The surface this antibody Fv covers on its target, a DNA-binding protein, consists of a long loop mixing hydrophobic and polar side chains, some neighbouring loop residues, and a patch of beta strands.

Target sequence: MATQAFDRTPQAPAESPDNKPYFDGCREGKLILGKCKDTGKVFHYPRHVSPFTLSNNVEFVEAKGTGEIYSWSVARGKEPFCVAYVKLDEGPIMLTNIIECDLDALACGQKVKVKFRATEGDGAPVPMFVLA

Starting Fv: VH: QVELVQSGAEVKKPGESLKISCKGSGYTFTDYNIGWVRQAPGKGLEWMGIINPDYGNTRYSPSFQGQVTISADKSISTAYLQWSSLKASDTAMYYCARVLNEESPSTYAYWGQGTLVTVSS VL: DIALTQPASVSGSPGQSITISCTGTSSDVGNLPFLSWYQQHPGKAPKLMIYEVIMRASGVSNRFSGSKSGNTASLTISGLQAEDEADYYCSSEINFSGYAVFGGGTKLTVL

Modelled complex:
């Protein structure tokens, strides 16, 4: 029996100077990652502070927008949806939604690609993922 | 097995200095950030700040910036929380905690047992 | 991004399900996936129960589950047991800042 993911318009994100590179990227259809220049490690939710070293020695890079389902959970109810960890090809794991899918057919390791969703009002679009 | 062991309880007078410790074991100390959390008697948890013990970089909650010093000595796998001049309002339980993984500085998976600091005349 | 609001207390009977809420005031909780839940028994250090909204920490019973909707995250405890009586805190990173914040805490009483 199939359960289609409910299509809900996401709320607009709270934008600030700290997250501007991320949401500027979203408006361009780009998933932006941070890169710590101290360690060379890449991280999701780009910040001006490295999560690895706590320094400001960071730069921002465009992700491919592809990855695989690492884990998922389905909220059952009137408006069913999936919350999932997606492991990006670049290495970081990000919490997101799997949309436009049969919620009963999800599995670890399924390939996914980013699809940006318009949000309410003038807000930045947000990245979600579809099965590739 | 990851373990964080904190120094023992302290009874101090206002104006005295204090340095409490948090020793990590069962993992590579320099691979993970250490946070400090305050809990005043009967109150909730308050995030104070965080240190990367390898590079020594620190970040502080605005409420604690300039009020305490967070430091580490990686040669002995130990993080520190330090006051130059204690106030009665510093009376609280102080926890150190290690982050779950290298990428998330805000999720604390391993906690020390706490150090009770009592500051009274 | 300044505060996470929790009810001061909740209560339930053994075997029931209860839900504890955590509402952000100025941030979209749905866009900040580093929301965690901690359990604290009297005189003990906090214990991580749920991280990144939905993920159970190692060794945590599947009676504990996390979810979110809009700016509100929820911790649900099913099959309530006496040992679940404790204080519960949510925590999140504020606006990709690297700064953490804790909610005010919720005392769970098992009747």

All structures and outcomes here are model-based predictions, untested by experiment. Numbering is sequential along each chain. Binder residues carry a VH or VL label, and all others belong to the target.

At the start, the VH loops gather around target residues P51 to L54, while VL meets Y45, R47 and the strand residues V83, Y85 and L95. Each design is built on the best one so far, called the parent, and compared with it.

The first design combines VL N31D and VL E52V, and predicted binding is about the same. VL N31 only grazes P13 and Y45, and aspartate makes no lasting contact. In CDR-L2, valine gives up the glutamate's side-chain hydrogen bond to Y85 but keeps the backbone hydrogen bond and the packing, so that side-chain bond appears dispensable. The parent stays.

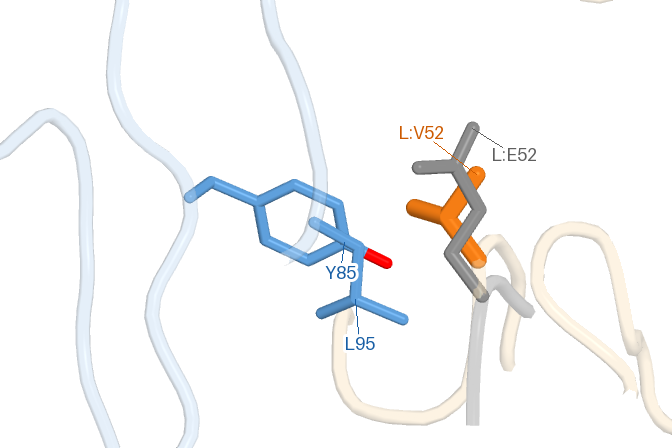
VL E52V near target Y85 and L95, with the old side chain gray, the new one orange and target residues blue. Here and below, any dashes link polar atoms that lie close in one sampled model; the discussion ignores those that don't recur across predictions.

With VH N33Y and VL M55V, predicted binding is far weaker. In the parent, VH N33 of CDR-H1 hydrogen-bonds to the P51 backbone and rests against L54, while VL M55 lies against Y85. The variant has no reliable bound pose to inspect. A bulky tyrosine plausibly cannot fit where asparagine approaches the backbone, although the two changes are not separated. Both are dropped.

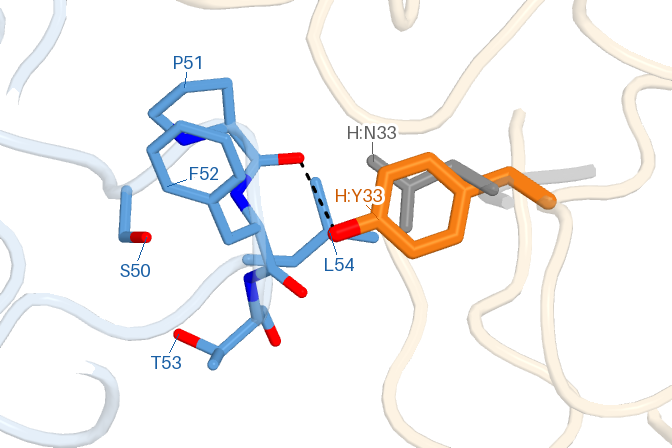
VH N33Y beside target residues S50 to L54.

VL E93D leaves predicted binding essentially unchanged. This CDR-L3 position forms a salt bridge with R47 using either acid, suggesting that the pairing tolerates a shorter side chain. Elsewhere, VH P105 loses its packing against P51. The parent keeps glutamate.

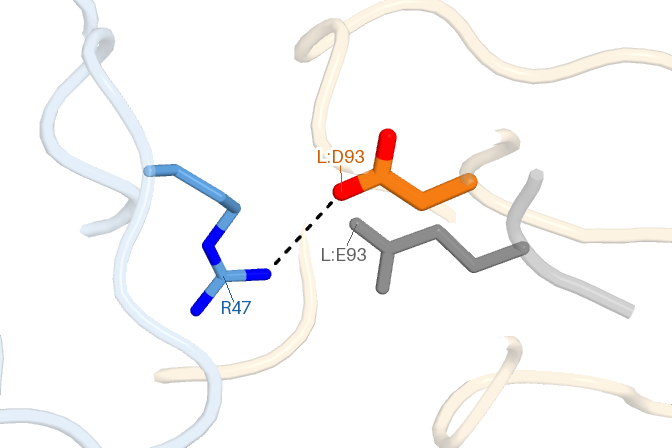
VL E93D and target R47.

Pairing VH N57S with VH R59N weakens predicted binding. In CDR-H2, VH N57 hydrogen-bonds to the T53 backbone and touches L54, whereas serine hardly reaches T53. VH R59 lies along V49 and hydrogen-bonds to N56 and the L54 backbone, whereas asparagine only leans on L54. The pose also shifts. The shorter side chains probably cannot span the gap to this loop, and neither is kept.

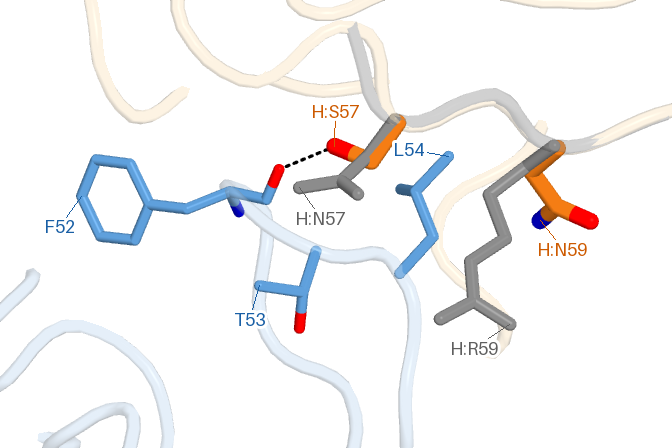
VH R59N and VH N57S near target F52, T53 and L54, with the old binder overlaid on the new pose.

The single change VH N52L makes predicted binding much weaker. This CDR-H2 asparagine hydrogen-bonds to the backbone of target F52 and nestles against T53 and L54. With leucine, the Fv cannot be placed confidently. Leucine is roughly the same size but has no polar group, so losing that hydrogen bond is a likely cause, perhaps along with a poorer fit. Asparagine stays.

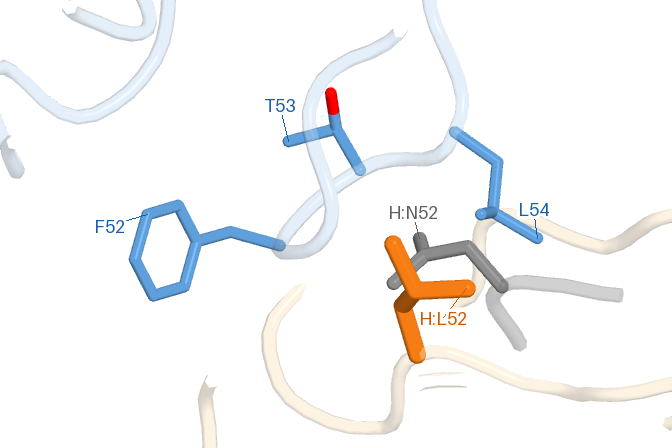
VH N52L beside target F52, T53 and L54.

Predicted binding holds steady with VL E52I plus VL M55N. Isoleucine keeps the backbone hydrogen bond and packing with Y85, while asparagine touches the same ring and supplies a hydrogen bond as the glutamate's is lost. Elsewhere, VH E102 gains packing against K41 and VH E103 leaves F52. The parent is retained.

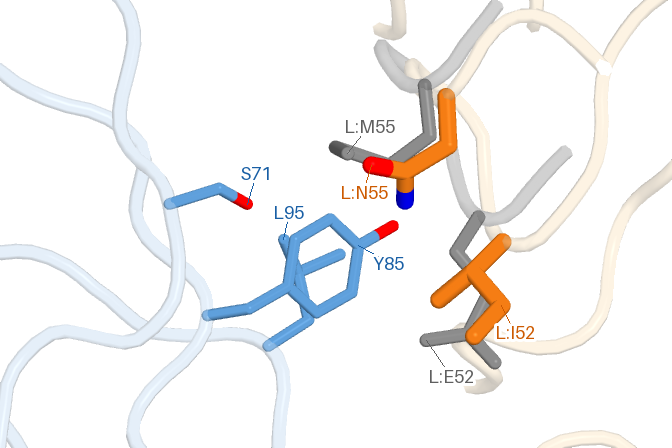
VL E52I and VL M55N near target S71, Y85 and L95.

VL Y51V together with VL E52V also makes little difference to predicted binding. Framework position VL 51 merely brushes Y85 with either side chain. This time VL V52 makes no hydrogen bond to Y85 at all, yet still sits against it, which suggests that nonpolar contact is enough here. Neither change is adopted.

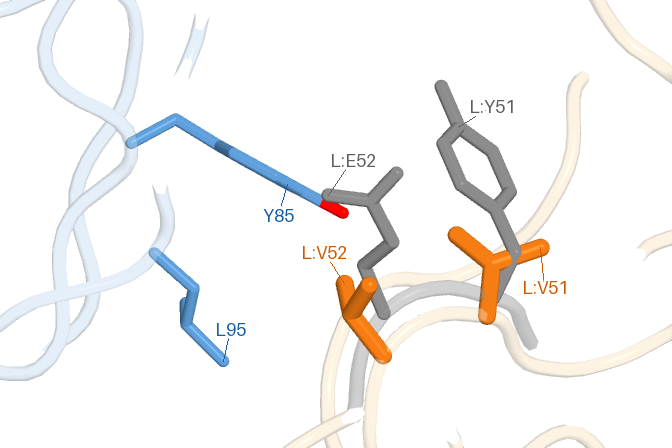
VL E52V and VL Y51V near target Y85 and L95.

A design carrying VL E52I and VL M55F is about level with the parent in predicted binding. Isoleucine contacts Y85 and L95 without hydrogen bonds, and phenylalanine extends beyond Y85 to W72 and S73, while VH E103 loses F52. Covering more of this region brings no evident net gain, so the parent stands.

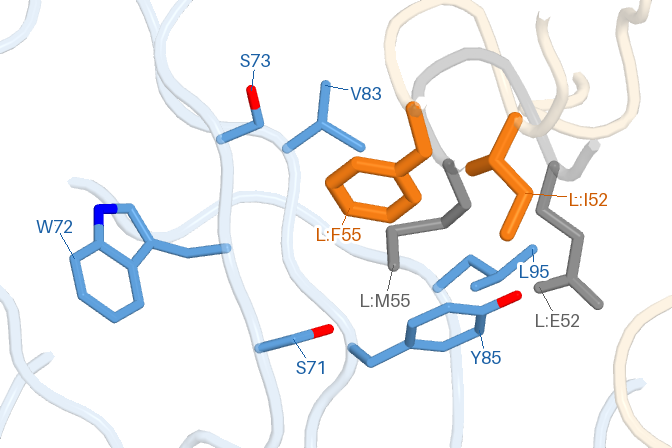
VL M55F and VL E52I among target S71, W72, S73, V83, Y85 and L95.

Combining VH E102D with VL D28S has no clear effect on predicted binding. In CDR-H3, the shorter acid preserves both the salt bridge to K41 and the contact with F52, though neighbouring VH E103 slips off F52. Position VL 28 has no persistent target contact either way. Both changes are set aside.

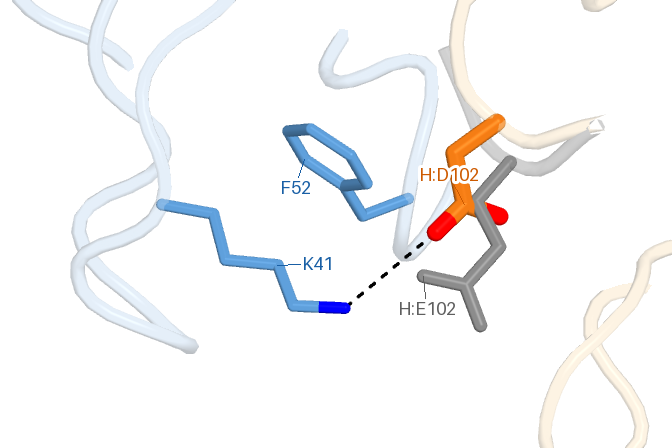
VH E102D with target K41 and F52.

With VH N57L and VL F96G, predicted binding is stronger. Leucine trades the hydrogen bond to the T53 backbone for packing that covers S55 as well as L54. In CDR-L3, glycine gives up the ring's contacts with N19, Y22 and Y45 and only skims D18, H48 and V49. VL G70 also gains a backbone hydrogen bond to Q11. Leucine may suit the hydrophobic L54, or removing the ring may let VL settle differently; the credit cannot be divided. This design becomes the parent.

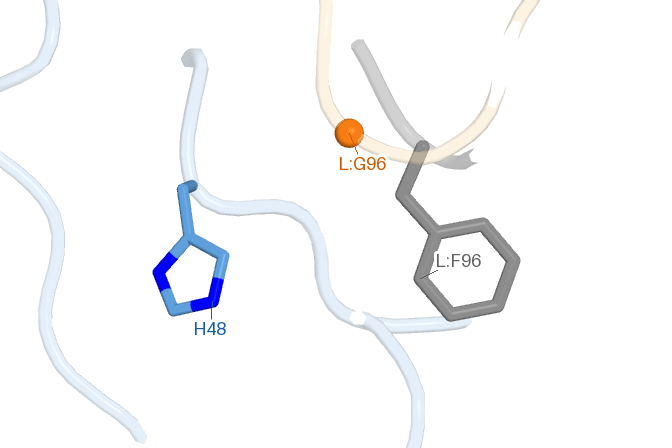
VL F96G near target H48, with the old binder overlaid on the new pose.

VL N95R gives much the same predicted binding as this new parent. Both side chains lie against D18 from CDR-L3. Arginine could in principle pair with that acid, but no salt bridge appears, and the bond from VL G70 to Q11 is lost. Asparagine remains.

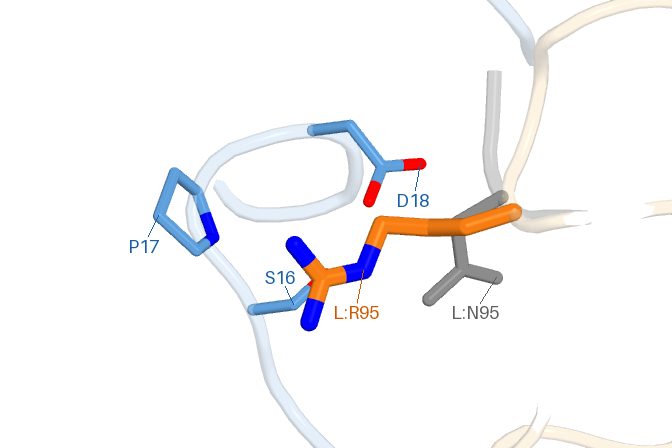
VL N95R beside target S16, P17 and D18.

VH P105L strengthens predicted binding. The parent's CDR-H3 proline scarcely reaches R47 and P51, whereas leucine packs against both. The longer hydrophobic side chain probably fills spare room beside the target loop. That seems to outweigh the contacts lost between VH N33 and L54, VH Y55 and D38, and VH E102 and F52. The change is carried forward.

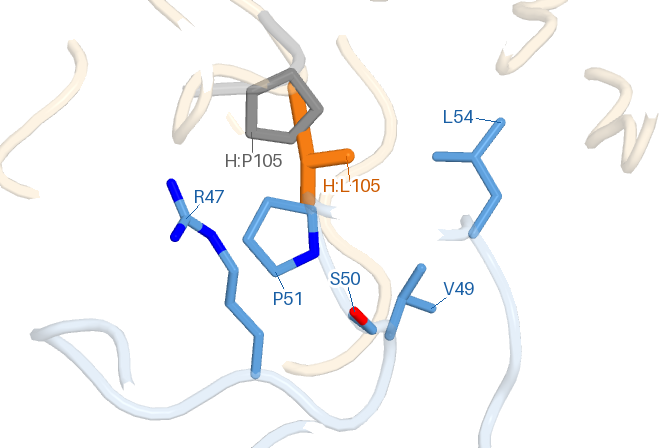
VH P105L among target R47, V49, S50, P51 and L54.

When VH L57Y accompanies VL M55F, predicted binding is weaker. Tyrosine touches T53 in addition to the leucine's L54 and S55, and phenylalanine keeps the methionine's contacts with Y85 and L95, so the contacts do not explain the loss. The earlier tolerance of VL M55F casts suspicion on tyrosine, though that was in a different background. Neither is kept.

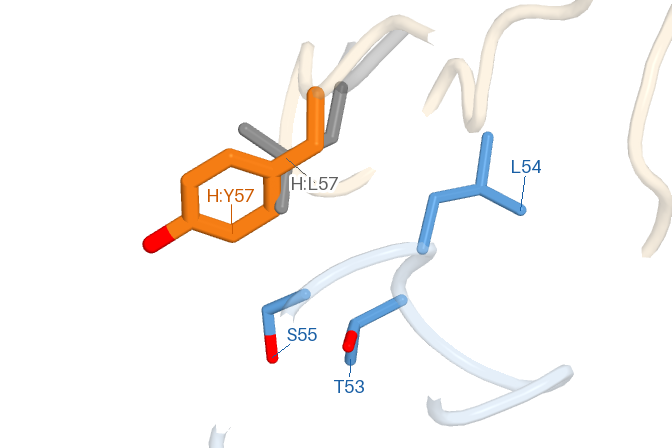
VH L57Y beside target T53, L54 and S55.

VL L32G with VL Y51L yields stronger predicted binding. Glycine removes a CDR-L1 contact with Y45, and VL L51, like the tyrosine before it, only brushes Y85. The gains lie elsewhere: VH N33 regains L54, VH E103 reaches P92 and VH L105 adds V49. Trimming VL may let VH seat more closely, but neither change is tested alone. Both enter the parent.

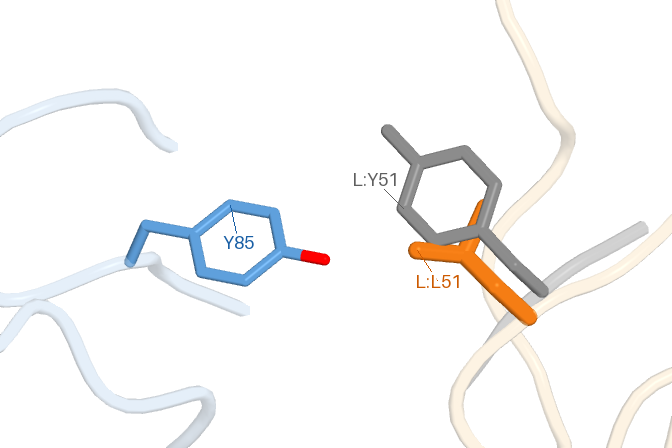
VL Y51L and target Y85.

Predicted binding hardly moves with VH S104A. Serine and alanine both make only glancing contact with P51, so this CDR-H3 hydroxyl seems to contribute little. The parent keeps serine.

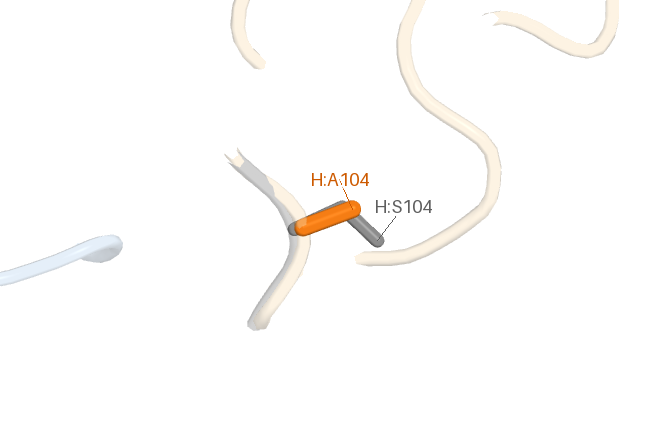
VH S104A, with no target residue close enough to draw.

VL S97T likewise leaves predicted binding about where it is. Either CDR-L3 side chain just grazes V49, and a new backbone hydrogen bond from VL K68 to Q11 brings no visible benefit. The change is not retained.

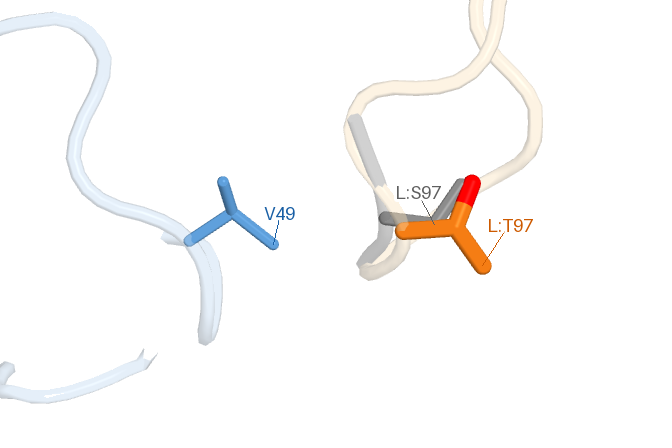
VL S97T near target V49.

For VL F34D, predicted binding is weaker. The CDR-L1 phenylalanine rests against Y45 and R47, while aspartate holds no stable contact despite the positive charge of R47. VL N31 also loses A14, and VL D28 moves away from the like-charged D18. This site appears to want a broad nonpolar face more than another acid, and phenylalanine stays.

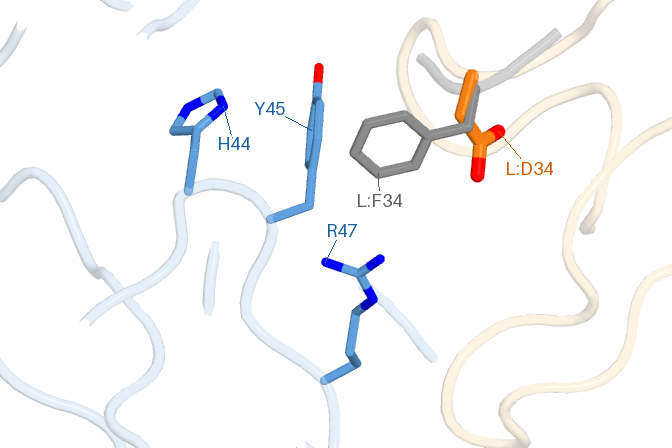
VL F34D near target H44, Y45 and R47.

The best design overall carries VH N57L, VH P105L, VL L32G, VL Y51L and VL F96G. Its predicted binding is far stronger than that of the starting Fv, and its interface is modelled with confidence.

Final Fv: VH: QVELVQSGAEVKKPGESLKISCKGSGYTFTDYNIGWVRQAPGKGLEWMGIINPDYGLTRYSPSFQGQVTISADKSISTAYLQWSSLKASDTAMYYCARVLNEESLSTYAYWGQGTLVTVSS VL: DIALTQPASVSGSPGQSITISCTGTSSDVGNGPFLSWYQQHPGKAPKLMILEVIMRASGVSNRFSGSKSGNTASLTISGLQAEDEADYYCSSEINGSGYAVFGGGTKLTVL

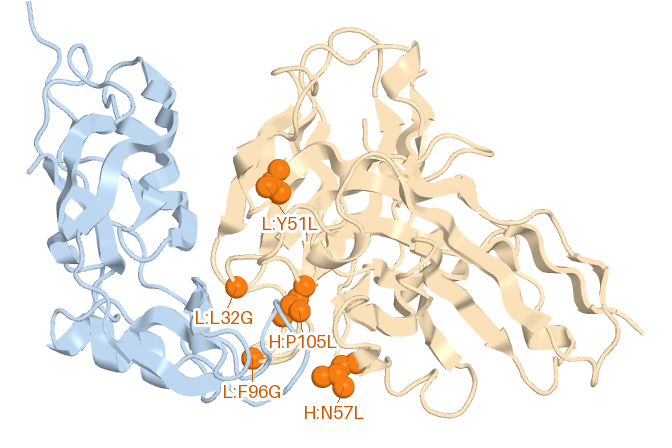
The whole final complex, with the target pale blue, the binder pale orange and side chains that differ from the start as orange spheres.

The predictions favor a binder that grips the target loop from V49 to N56 with both hydrogen bonds and hydrophobic packing. That means compact amides at VH N33 and VH N52 to meet the backbone, and the long reach of VH R59, with the most direct evidence for VH N52. Around them, VH I50 and VH L57 cover L54, and VH L105 covers V49 and P51. On the flanks, the favored design keeps an aromatic ring at VL 34 against Y45 and R47, and acids at VL 93 and VH 102, of either length, for R47 and K41. The CDR-L2 positions facing Y85 accept varied side chains, and less bulk at VL 32, VL 51 and VL 96 is favored in the combinations tried.

The changes to avoid, on these predictions, are leucine at VH 52 and aspartate at VL 34 and, on the less certain evidence of paired changes, tyrosine at VH 33 or VH 57 and shortening VH 57 and VH 59 together.